The binder covers one face of a YgiT-type zinc finger domain protein from Pseudomonadota, a surface made of strands, a helix and neighbouring loops, where charged side chains mix with nonpolar ones. The binder itself is a helical miniprotein of 90 residues. All the structures and binding outcomes here are computed, and none is measured.

Target sequence: MQKCEICGGREFRQEEVDDVFRVGSRYVLVEHIPATVCVQCGERSFDAATAESLRKRLNEGEQRSARKVELEVFAY

Starting binder: SEELKRLIYDAVIELREVVEGHDPELADLAEEMYEIAKSGKIDPERMREALRRMRIIARERNDPKFDYSRVRLLVDLLKGRVEELRAEQQ

The predicted pose of the binder on its target:
Amino acid sequence: MQKCEICGGREFRQEEVDDVFRVGSRYVLVEHIPATVCVQCGERSFDAATAESLRKRLNEGEQRSARKVELEVFAY
Amino acid sequence: SEELKRLIYDAVIELREVVEGHDPELADLAEEMYEIAKSGKIDPERMREALRRMRIIARERNDPKFDYSRVRLLVDLLKGRVEELRAEQQ
């Protein structure tokens, strides 16, 4: 039985999560990443296989099939 | 195994490169991990503690100008590999 290393909680959910990475000058949204999420504090973690697959894809640069979304930029 | 140690070393090198010049606390921790991995005698508990500290920093910071998500990703990768190494040593 594992414990959350952040909060000590013992309950976890398997969920798909989204995350945003900065690769050079680009922001890359990755959707539907399999993750273990602590029920108590929301800490999310990826197993090594998921992390390795994602690392490789991010290091390969822009994906030809990726869809694009727009970000609005406002100066304060 | 020697392959697992190689994979840990390569990931530590990548993490060190990601944080270099961007976050001094993360850079110090990455350098500590580099010295551990470079020694050829990887102490899983020292690696786990360094990874835990990096995880906390990367969780609390969310500056879009630096890729803290990439740090968290590499930390998760290394955590899994270090746990595999620890299991092999039992």
């Amino acid at each position: 039985m594992q414990k959350c290393e952040i909060c000590g909680g013992r309950e976890f959910r398997q969920e798909e999560v989204d995350d945003v990475f900065r690769v050079g000058s680009r922001y890359v949204l990755v959707e539907h990443i399999p993750a273990t999420v602590c029920v108590q504090c929301g800490e999310r973690s990826f197993d090594a296989a998921t992390a390795e697959s994602l690392r490789k894809r991010l290091n390969e640069g822009e994906q030809r099939s990726a869809r694009k979304v727009e970000l609005e930029v406002f100066a304060y | 195994s020697e392959e697992l140690k190689r994979l840990i070393y390569d990931a530590v090198i990548e993490l060190r490169e990601v944080v270099e010049g961007h976050d001094p606390e993360l850079a110090d921790l990455a350098e500590e991990m580099y010295e551990i991995a470079k020694s050829g005698k990887i102490d899983p508990e020292r690696m786990r503690e360094a990874l835990r500290r990096m995880r906390i920093i990367a969780r609390e910071r969310n500056d879009p100008k630096f890729d803290y998500s990439r740090v968290r990703l590499l930390v998760d990768l290394l955590k899994g590999r270090v746990e595999e190494l620890r299991a092999e040593q039992q």

Each step makes one or more swaps in the working design, the best binder so far, and compares the result with it. Swaps carry forward only when the variant scores higher.

Step 1. What does S69P, near the start of the binder's fourth helix, do?

Prediction: The variant scores above the starting design and becomes the working design. Serine hydrogen-bonds to the target's Asp19 and Val20 backbone and rests on its Phe21. Proline gives up those bonds but packs against Asp19 and Phe21, while the binder's Tyr68 gains a hold on target Glu43. Proline often suits a helix's first turn, so its rigid ring may help seat this helix against the strand.

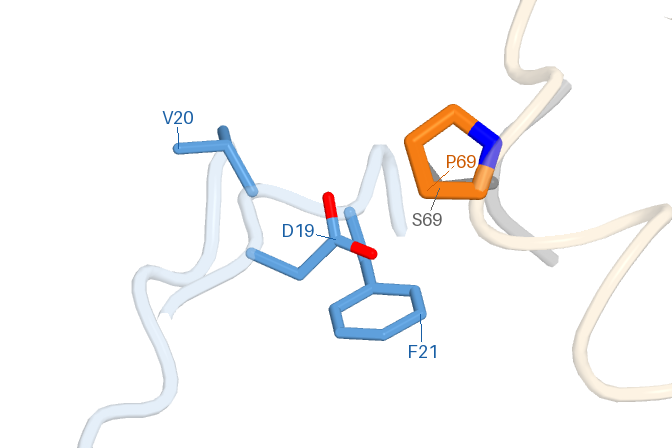
S69P beside target Asp19, Val20 and Phe21, with the old side chain gray, the new one orange and target residues blue. In every panel, a dashed line is a polar contact in that particular model; the description keeps to bonds found in a majority of the models.

Step 2. How does F66P, in the loop before that helix, fare?

Prediction: It scores far below the working design. Phenylalanine only grazes target Arg22, yet with proline the binder has no reliable placement. So slight a contact cannot explain this; proline may distort the loop, or the aromatic ring may support the binder's own fold.

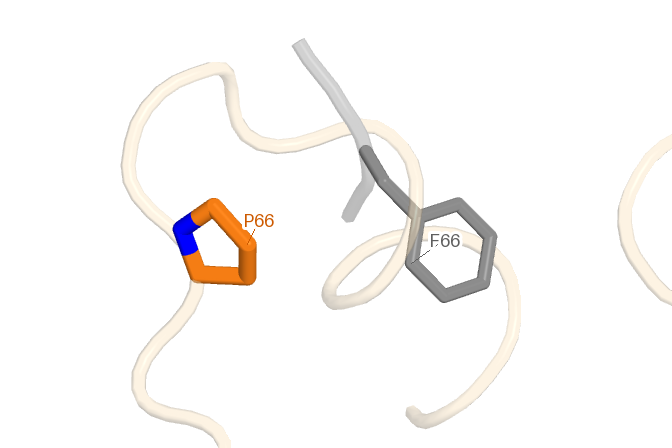
F66P overlaid on the earlier pose, with no target residue near enough to draw.

Step 3. What follows from K65E in the same loop, with R72W in the fourth helix?

Prediction: A much weaker binder is expected. Position 65 keeps its backbone hydrogen bond to target Arg22, and glutamate adds a salt bridge there. The binder's Arg72, however, bridges the target's Asp19 and Glu43, whereas tryptophan makes no lasting contact. Leaving those acids without a positive partner is the likelier cause, though the swaps are not tested apart.

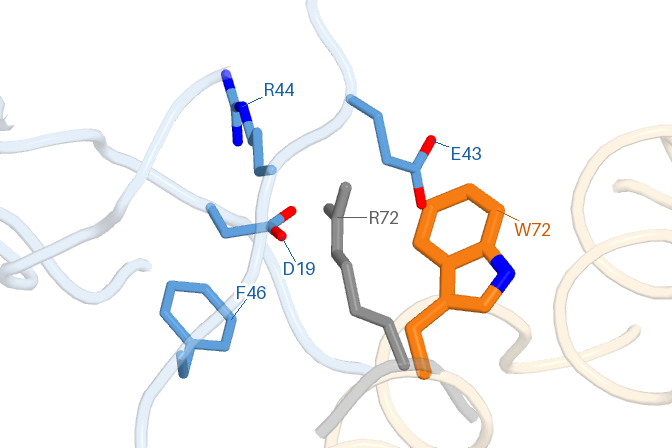
R72W with target Asp19, Glu43, Arg44 and Phe46.

Step 4. How do R55N in the third helix and R70D in the fourth compare?

Prediction: Together they score far lower. The binder's Arg55 pairs with target Glu43 and hydrogen-bonds to the Arg44 backbone; the shorter asparagine bonds to target Glu5 instead. The binder's Arg70 lies on target Phe21 and bonds to Asn59 and the Arg22 backbone, while aspartate only brushes the target's Arg55 and Asn59. Losing the reach of either arginine could be responsible.

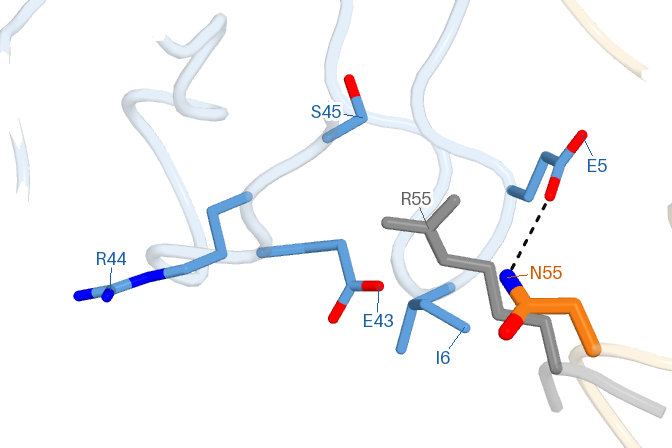
R55N near target Glu5, Ile6, Glu43, Arg44 and Ser45.

Step 5. What happens with P69F?

Prediction: This variant falls far below the working design. Proline packs on the target's Asp19 and Phe21, but phenylalanine hardly meets them, and the binder's Tyr68 loses target Glu43. The position seems to favor a compact shape over sheer nonpolar bulk.

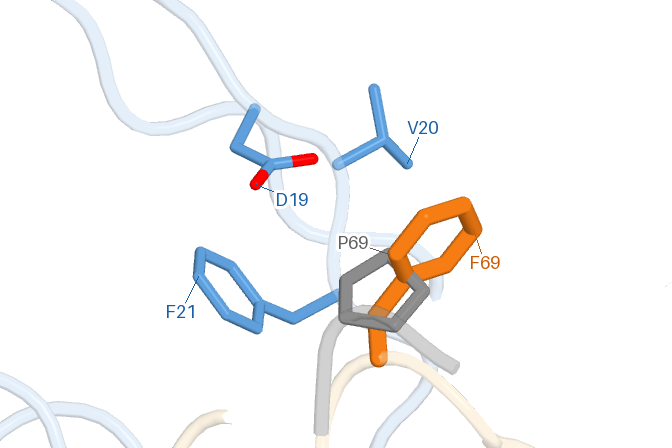
P69F beside target Asp19, Val20 and Phe21.

Step 6. What about L73K and L77S, a turn apart on the fourth helix?

Prediction: The pair is expected to bind far more weakly. The binder's Leu73 nestles among the target's Phe21, Ala51, Leu54 and Arg55, and Leu77 covers Ala51, Glu52 and Arg55. With lysine and serine, the binder cannot be placed with confidence. A charge and a small polar group are probably poor cover for this largely nonpolar patch.

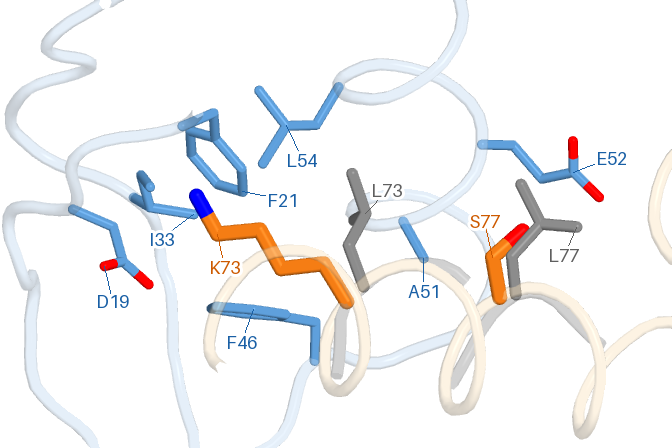
L73K and L77S overlaid on the earlier pose, near target Phe21, Phe46, Ala51, Glu52 and Leu54.

Step 7. Where do E3R in the first helix and R81F in the fourth leave the design?

Prediction: They score below the working design. Position 3 has no stable contact with the target either way. The binder's Arg81 forms a salt bridge with target Glu52, which phenylalanine scarcely touches. That lost pairing is a plausible cost, although an indirect effect of E3R remains possible.

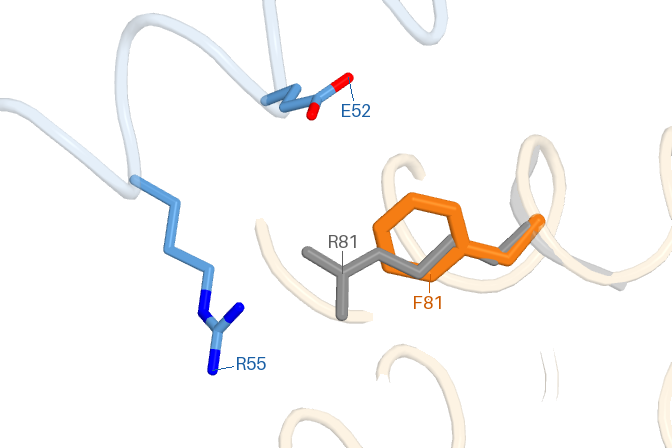
R81F near target Glu52 and Arg55.

Step 8. What comes of E14W in the first helix, with D76T in the fourth?

Prediction: The variant scores far lower, with no dependable bound arrangement. In the working design, Glu14 pairs with target Arg55 and hydrogen-bonds to Asn59, while Asp76 sits against target Ser45 and Phe46, bonding to the latter's backbone. Bulky tryptophan and branched threonine each remove a carboxylate, and either loss could matter.

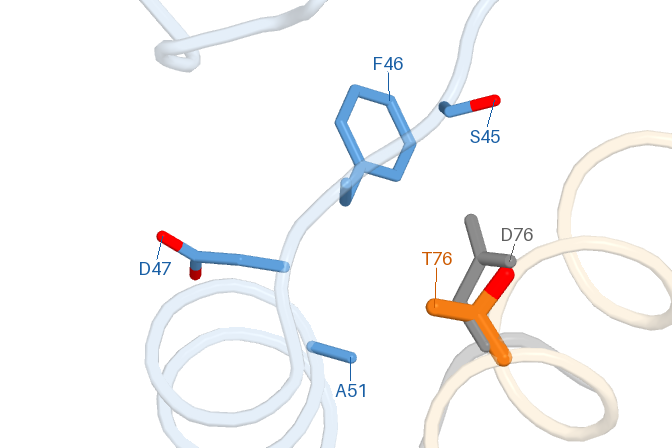
D76T with target Ser45, Phe46, Asp47 and Ala51.

Step 9. How does D67E, in the loop before the fourth helix, fare?

Prediction: It is expected to be a weaker binder. Aspartate hydrogen-bonds to the backbone of target Arg22; glutamate still lies against that residue but loses the bond. The binder's Lys65 and Arg70 lose their bonds to Arg22 too. Since the charge is unchanged, the extra carbon probably upsets a closely spaced network.

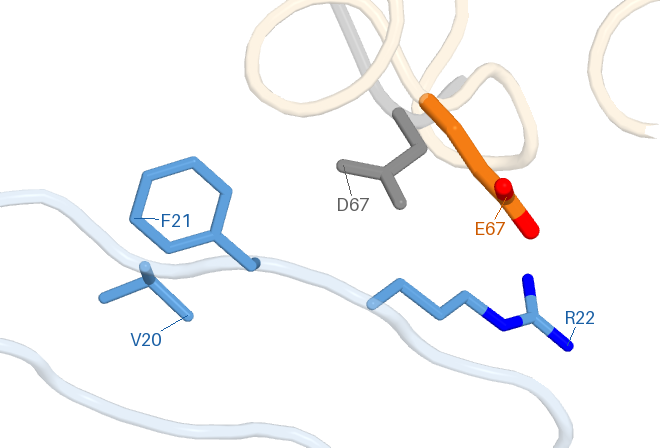
D67E beside target Val20, Phe21 and Arg22.

Step 10. What do R59H in the third helix and L77K in the fourth do?

Prediction: They score far below the working design. Like the arginine it replaces, histidine packs on target Ile6, but it trades a salt bridge with Glu43 for a hydrogen bond. Lysine at 77 gains a salt bridge with target Glu52, yet loses leucine's contact with Ala51 and brings positive charge close to target Arg55. Repulsion and poorer packing may outweigh the new pairing, though R59H could contribute.

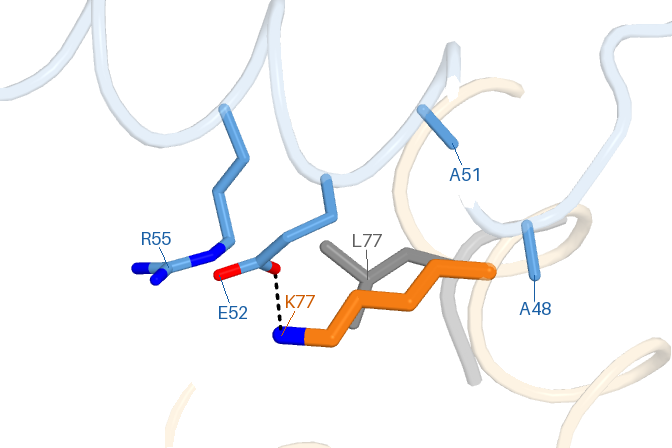
L77K among target Ala48, Ala51, Glu52 and Arg55.

Step 11. What follows from A11V in the first helix, with R59F in the third?

Prediction: A stronger binder is expected, and both swaps join the working design. Valine reaches target Arg55, with which alanine has no steady contact. Phenylalanine keeps arginine's packing on target Ile6 and Glu43 without the salt bridge, and the binder's Arg72 and Leu73 now rest on target Phe46. Better nonpolar coverage may explain the gain, but neither swap can be credited alone.

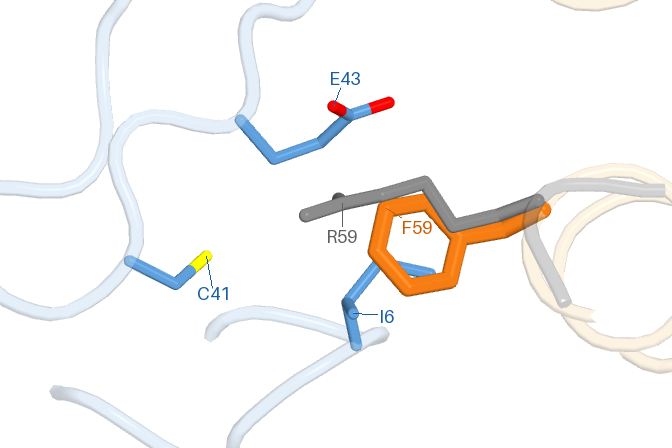
R59F with target Ile6, Cys41 and Glu43.

Step 12. How does the fourth helix take L74N together with R81F?

Prediction: The result scores far lower. Leucine at 74 packs against target Arg55, which asparagine only skims. Phenylalanine at 81 again forfeits the salt bridge to target Glu52, and the binder's Arg70 loses its bond to target Asn59. Loosening the hold on the target's helix in several places at once may be the trouble.

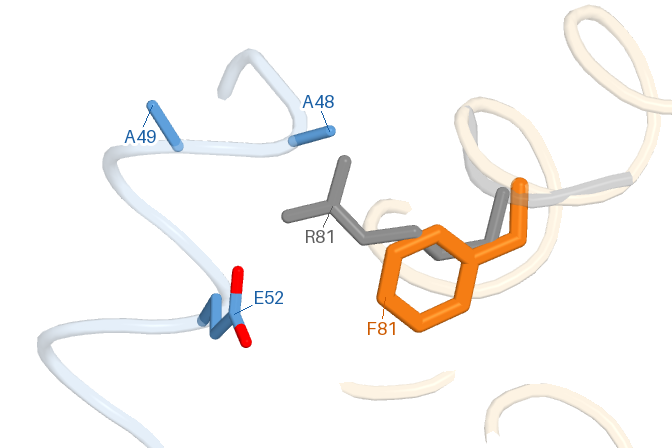
R81F near target Ala48, Ala49 and Glu52.

Step 13. What is the effect of L73H?

Prediction: Much weaker binding is expected. Leucine contacts the target's Phe21, Phe46, Ala51, Leu54 and Arg55, of which histidine keeps only Phe21 and Leu54. The binder's Tyr68 and Arg72 also lose their polar links to target Glu43. This lone swap suggests that a flat, polar ring fills the hydrophobic pocket poorly.

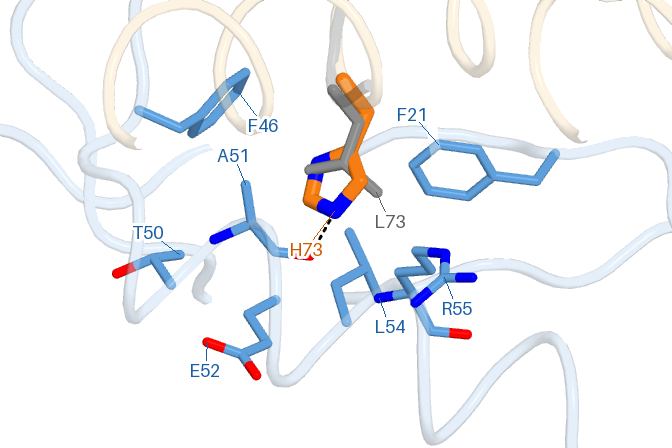
L73H among target Phe21, Phe46, Ala51, Leu54 and Arg55.

Step 14. And E14D, in the first helix?

Prediction: It scores about level with the working design, which keeps Glu14. Aspartate packs less against target Arg55 but preserves the salt bridge to it and the hydrogen bond to Asn59. Here the acidic group appears to matter more than its reach.

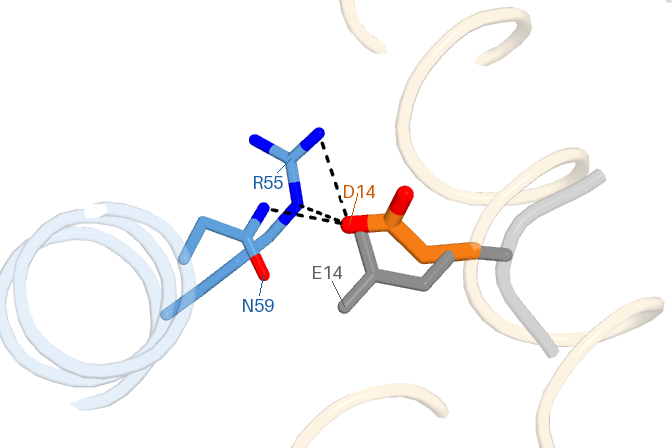
E14D with target Arg55 and Asn59.

Step 15. What happens when H22K, in a binder loop, accompanies L74N?

Prediction: The variant is expected to be a weaker binder. Neither histidine nor lysine at 22 holds a contact with the target. Asparagine again gives up most of leucine's packing on target Arg55, and the binder's Arg72 leaves target Phe46. These changes do not settle which swap is responsible.

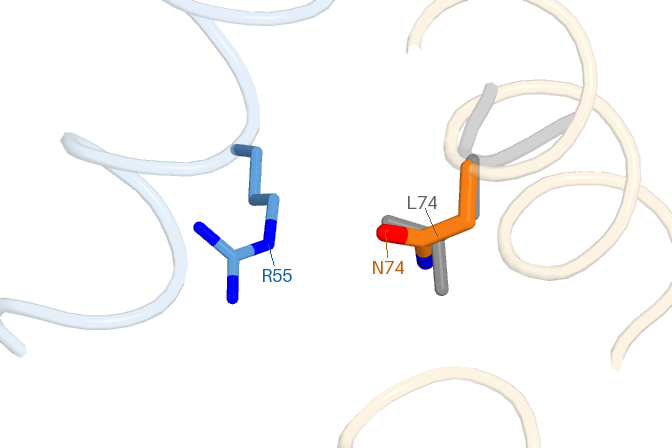
L74N beside target Arg55.

Step 16. How do L74D and D76T, both in the fourth helix, compare?

Prediction: They land far below the working design. Aspartate at 74 hardly reaches target Arg55, despite the opposite charge. Threonine at 76 loses the packing on target Ser45 and the hydrogen bond to the Phe46 backbone, and the binder's Arg55 loses its bond to target Arg44. D76T also features in the large drop of step 8, which points toward Asp76 being important without isolating it.

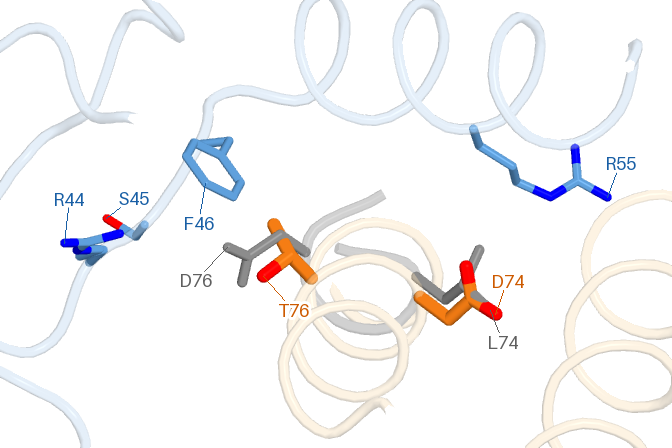
D76T and L74D with target Arg44, Ser45, Phe46 and Arg55.

Step 17. What does P69Q do?

Prediction: It scores below the working design. Proline now lies along the target's Asp19, Val20 and Phe21, while glutamine retains only Phe21. As with phenylalanine here, the binder's Tyr68 comes off target Glu43. A flexible side chain apparently cannot reproduce the small ring's fit.

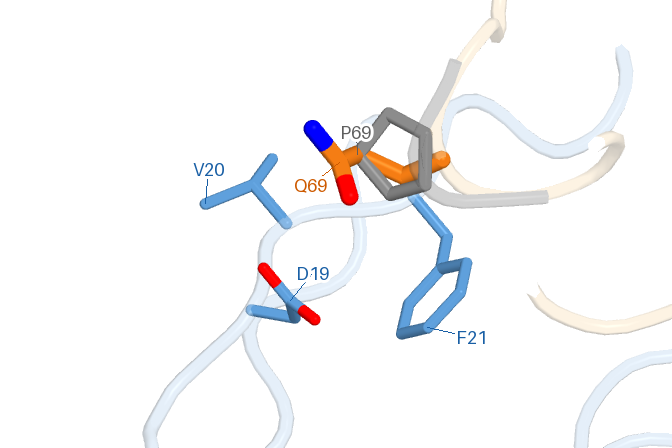
P69Q beside target Asp19, Val20 and Phe21.

Step 18. What comes of I56V in the third helix, paired with L74N?

Prediction: The score is essentially unchanged, so neither swap is kept. Isoleucine and valine alike only graze the target's Glu5 and Ile6. Asparagine again loosens the contact with target Arg55, while the binder's Arg70 gains packing on target Leu58. Leu74 therefore seems replaceable in some settings, and L74N alone may not account for the drops in steps 12 and 15.

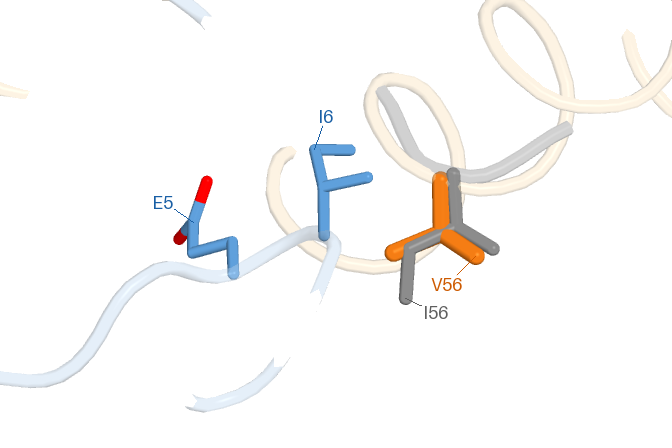
I56V near target Glu5 and Ile6.

Step 19. How does K79R, in the fourth helix, fare?

Prediction: It is expected to bind about as well, and Lys79 stays. Lysine and arginine each form a salt bridge with target Glu5, suggesting that either positive side chain serves.

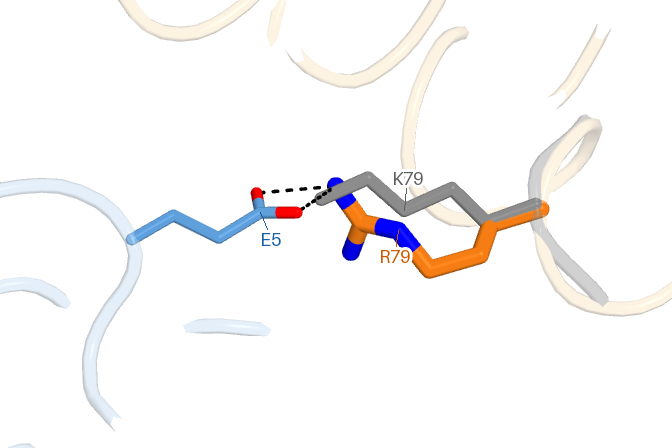
K79R with target Glu5.

The best design overall comes from step 11. It carries S69P, A11V and R59F, scores above the starting binder, and has a confidently predicted interface.

Final binder: SEELKRLIYDVVIELREVVEGHDPELADLAEEMYEIAKSGKIDPERMREALRRMRIIAFERNDPKFDYPRVRLLVDLLKGRVEELRAEQQ

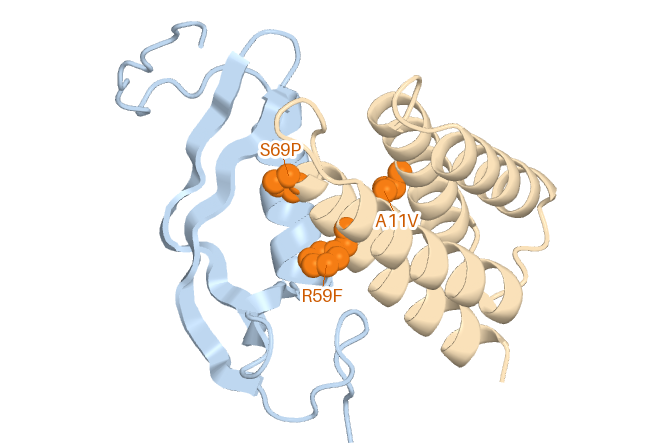
The final complex, with the target pale blue, the binder pale orange and side chains that differ from the start as orange spheres.

For this target, the predictions favor an interface centred on the binder's fourth helix. Leucine at 73 fills the pocket around target Phe21, Phe46 and Leu54, and compact proline at 69 fits the strand from Asp19 to Phe21. Short, acidic Asp67 bonds to the target's Arg22 backbone, with Phe66 preferred over proline beside it.

Evidence from combined swaps is less certain. It favors leucine at 77 against the target's helix, aspartate at 76 for the Phe46 backbone, and Val11 with Phe59 to cover target Arg55 and Ile6. It also supports binder arginines at 55 and 72 for the acidic patch of target Glu43 and Asp19, at 70 for Phe21 and nearby hydrogen bonds, and at 81 for Glu52. Either acid serves at binder position 14, facing target Arg55, and either lysine or arginine at 79, facing Glu5.

The predictions argue against polar or charged side chains at 73 and 77, larger ones at 67 and 69, proline at 66, and replacing the arginines at 72 and 81 with aromatic rings.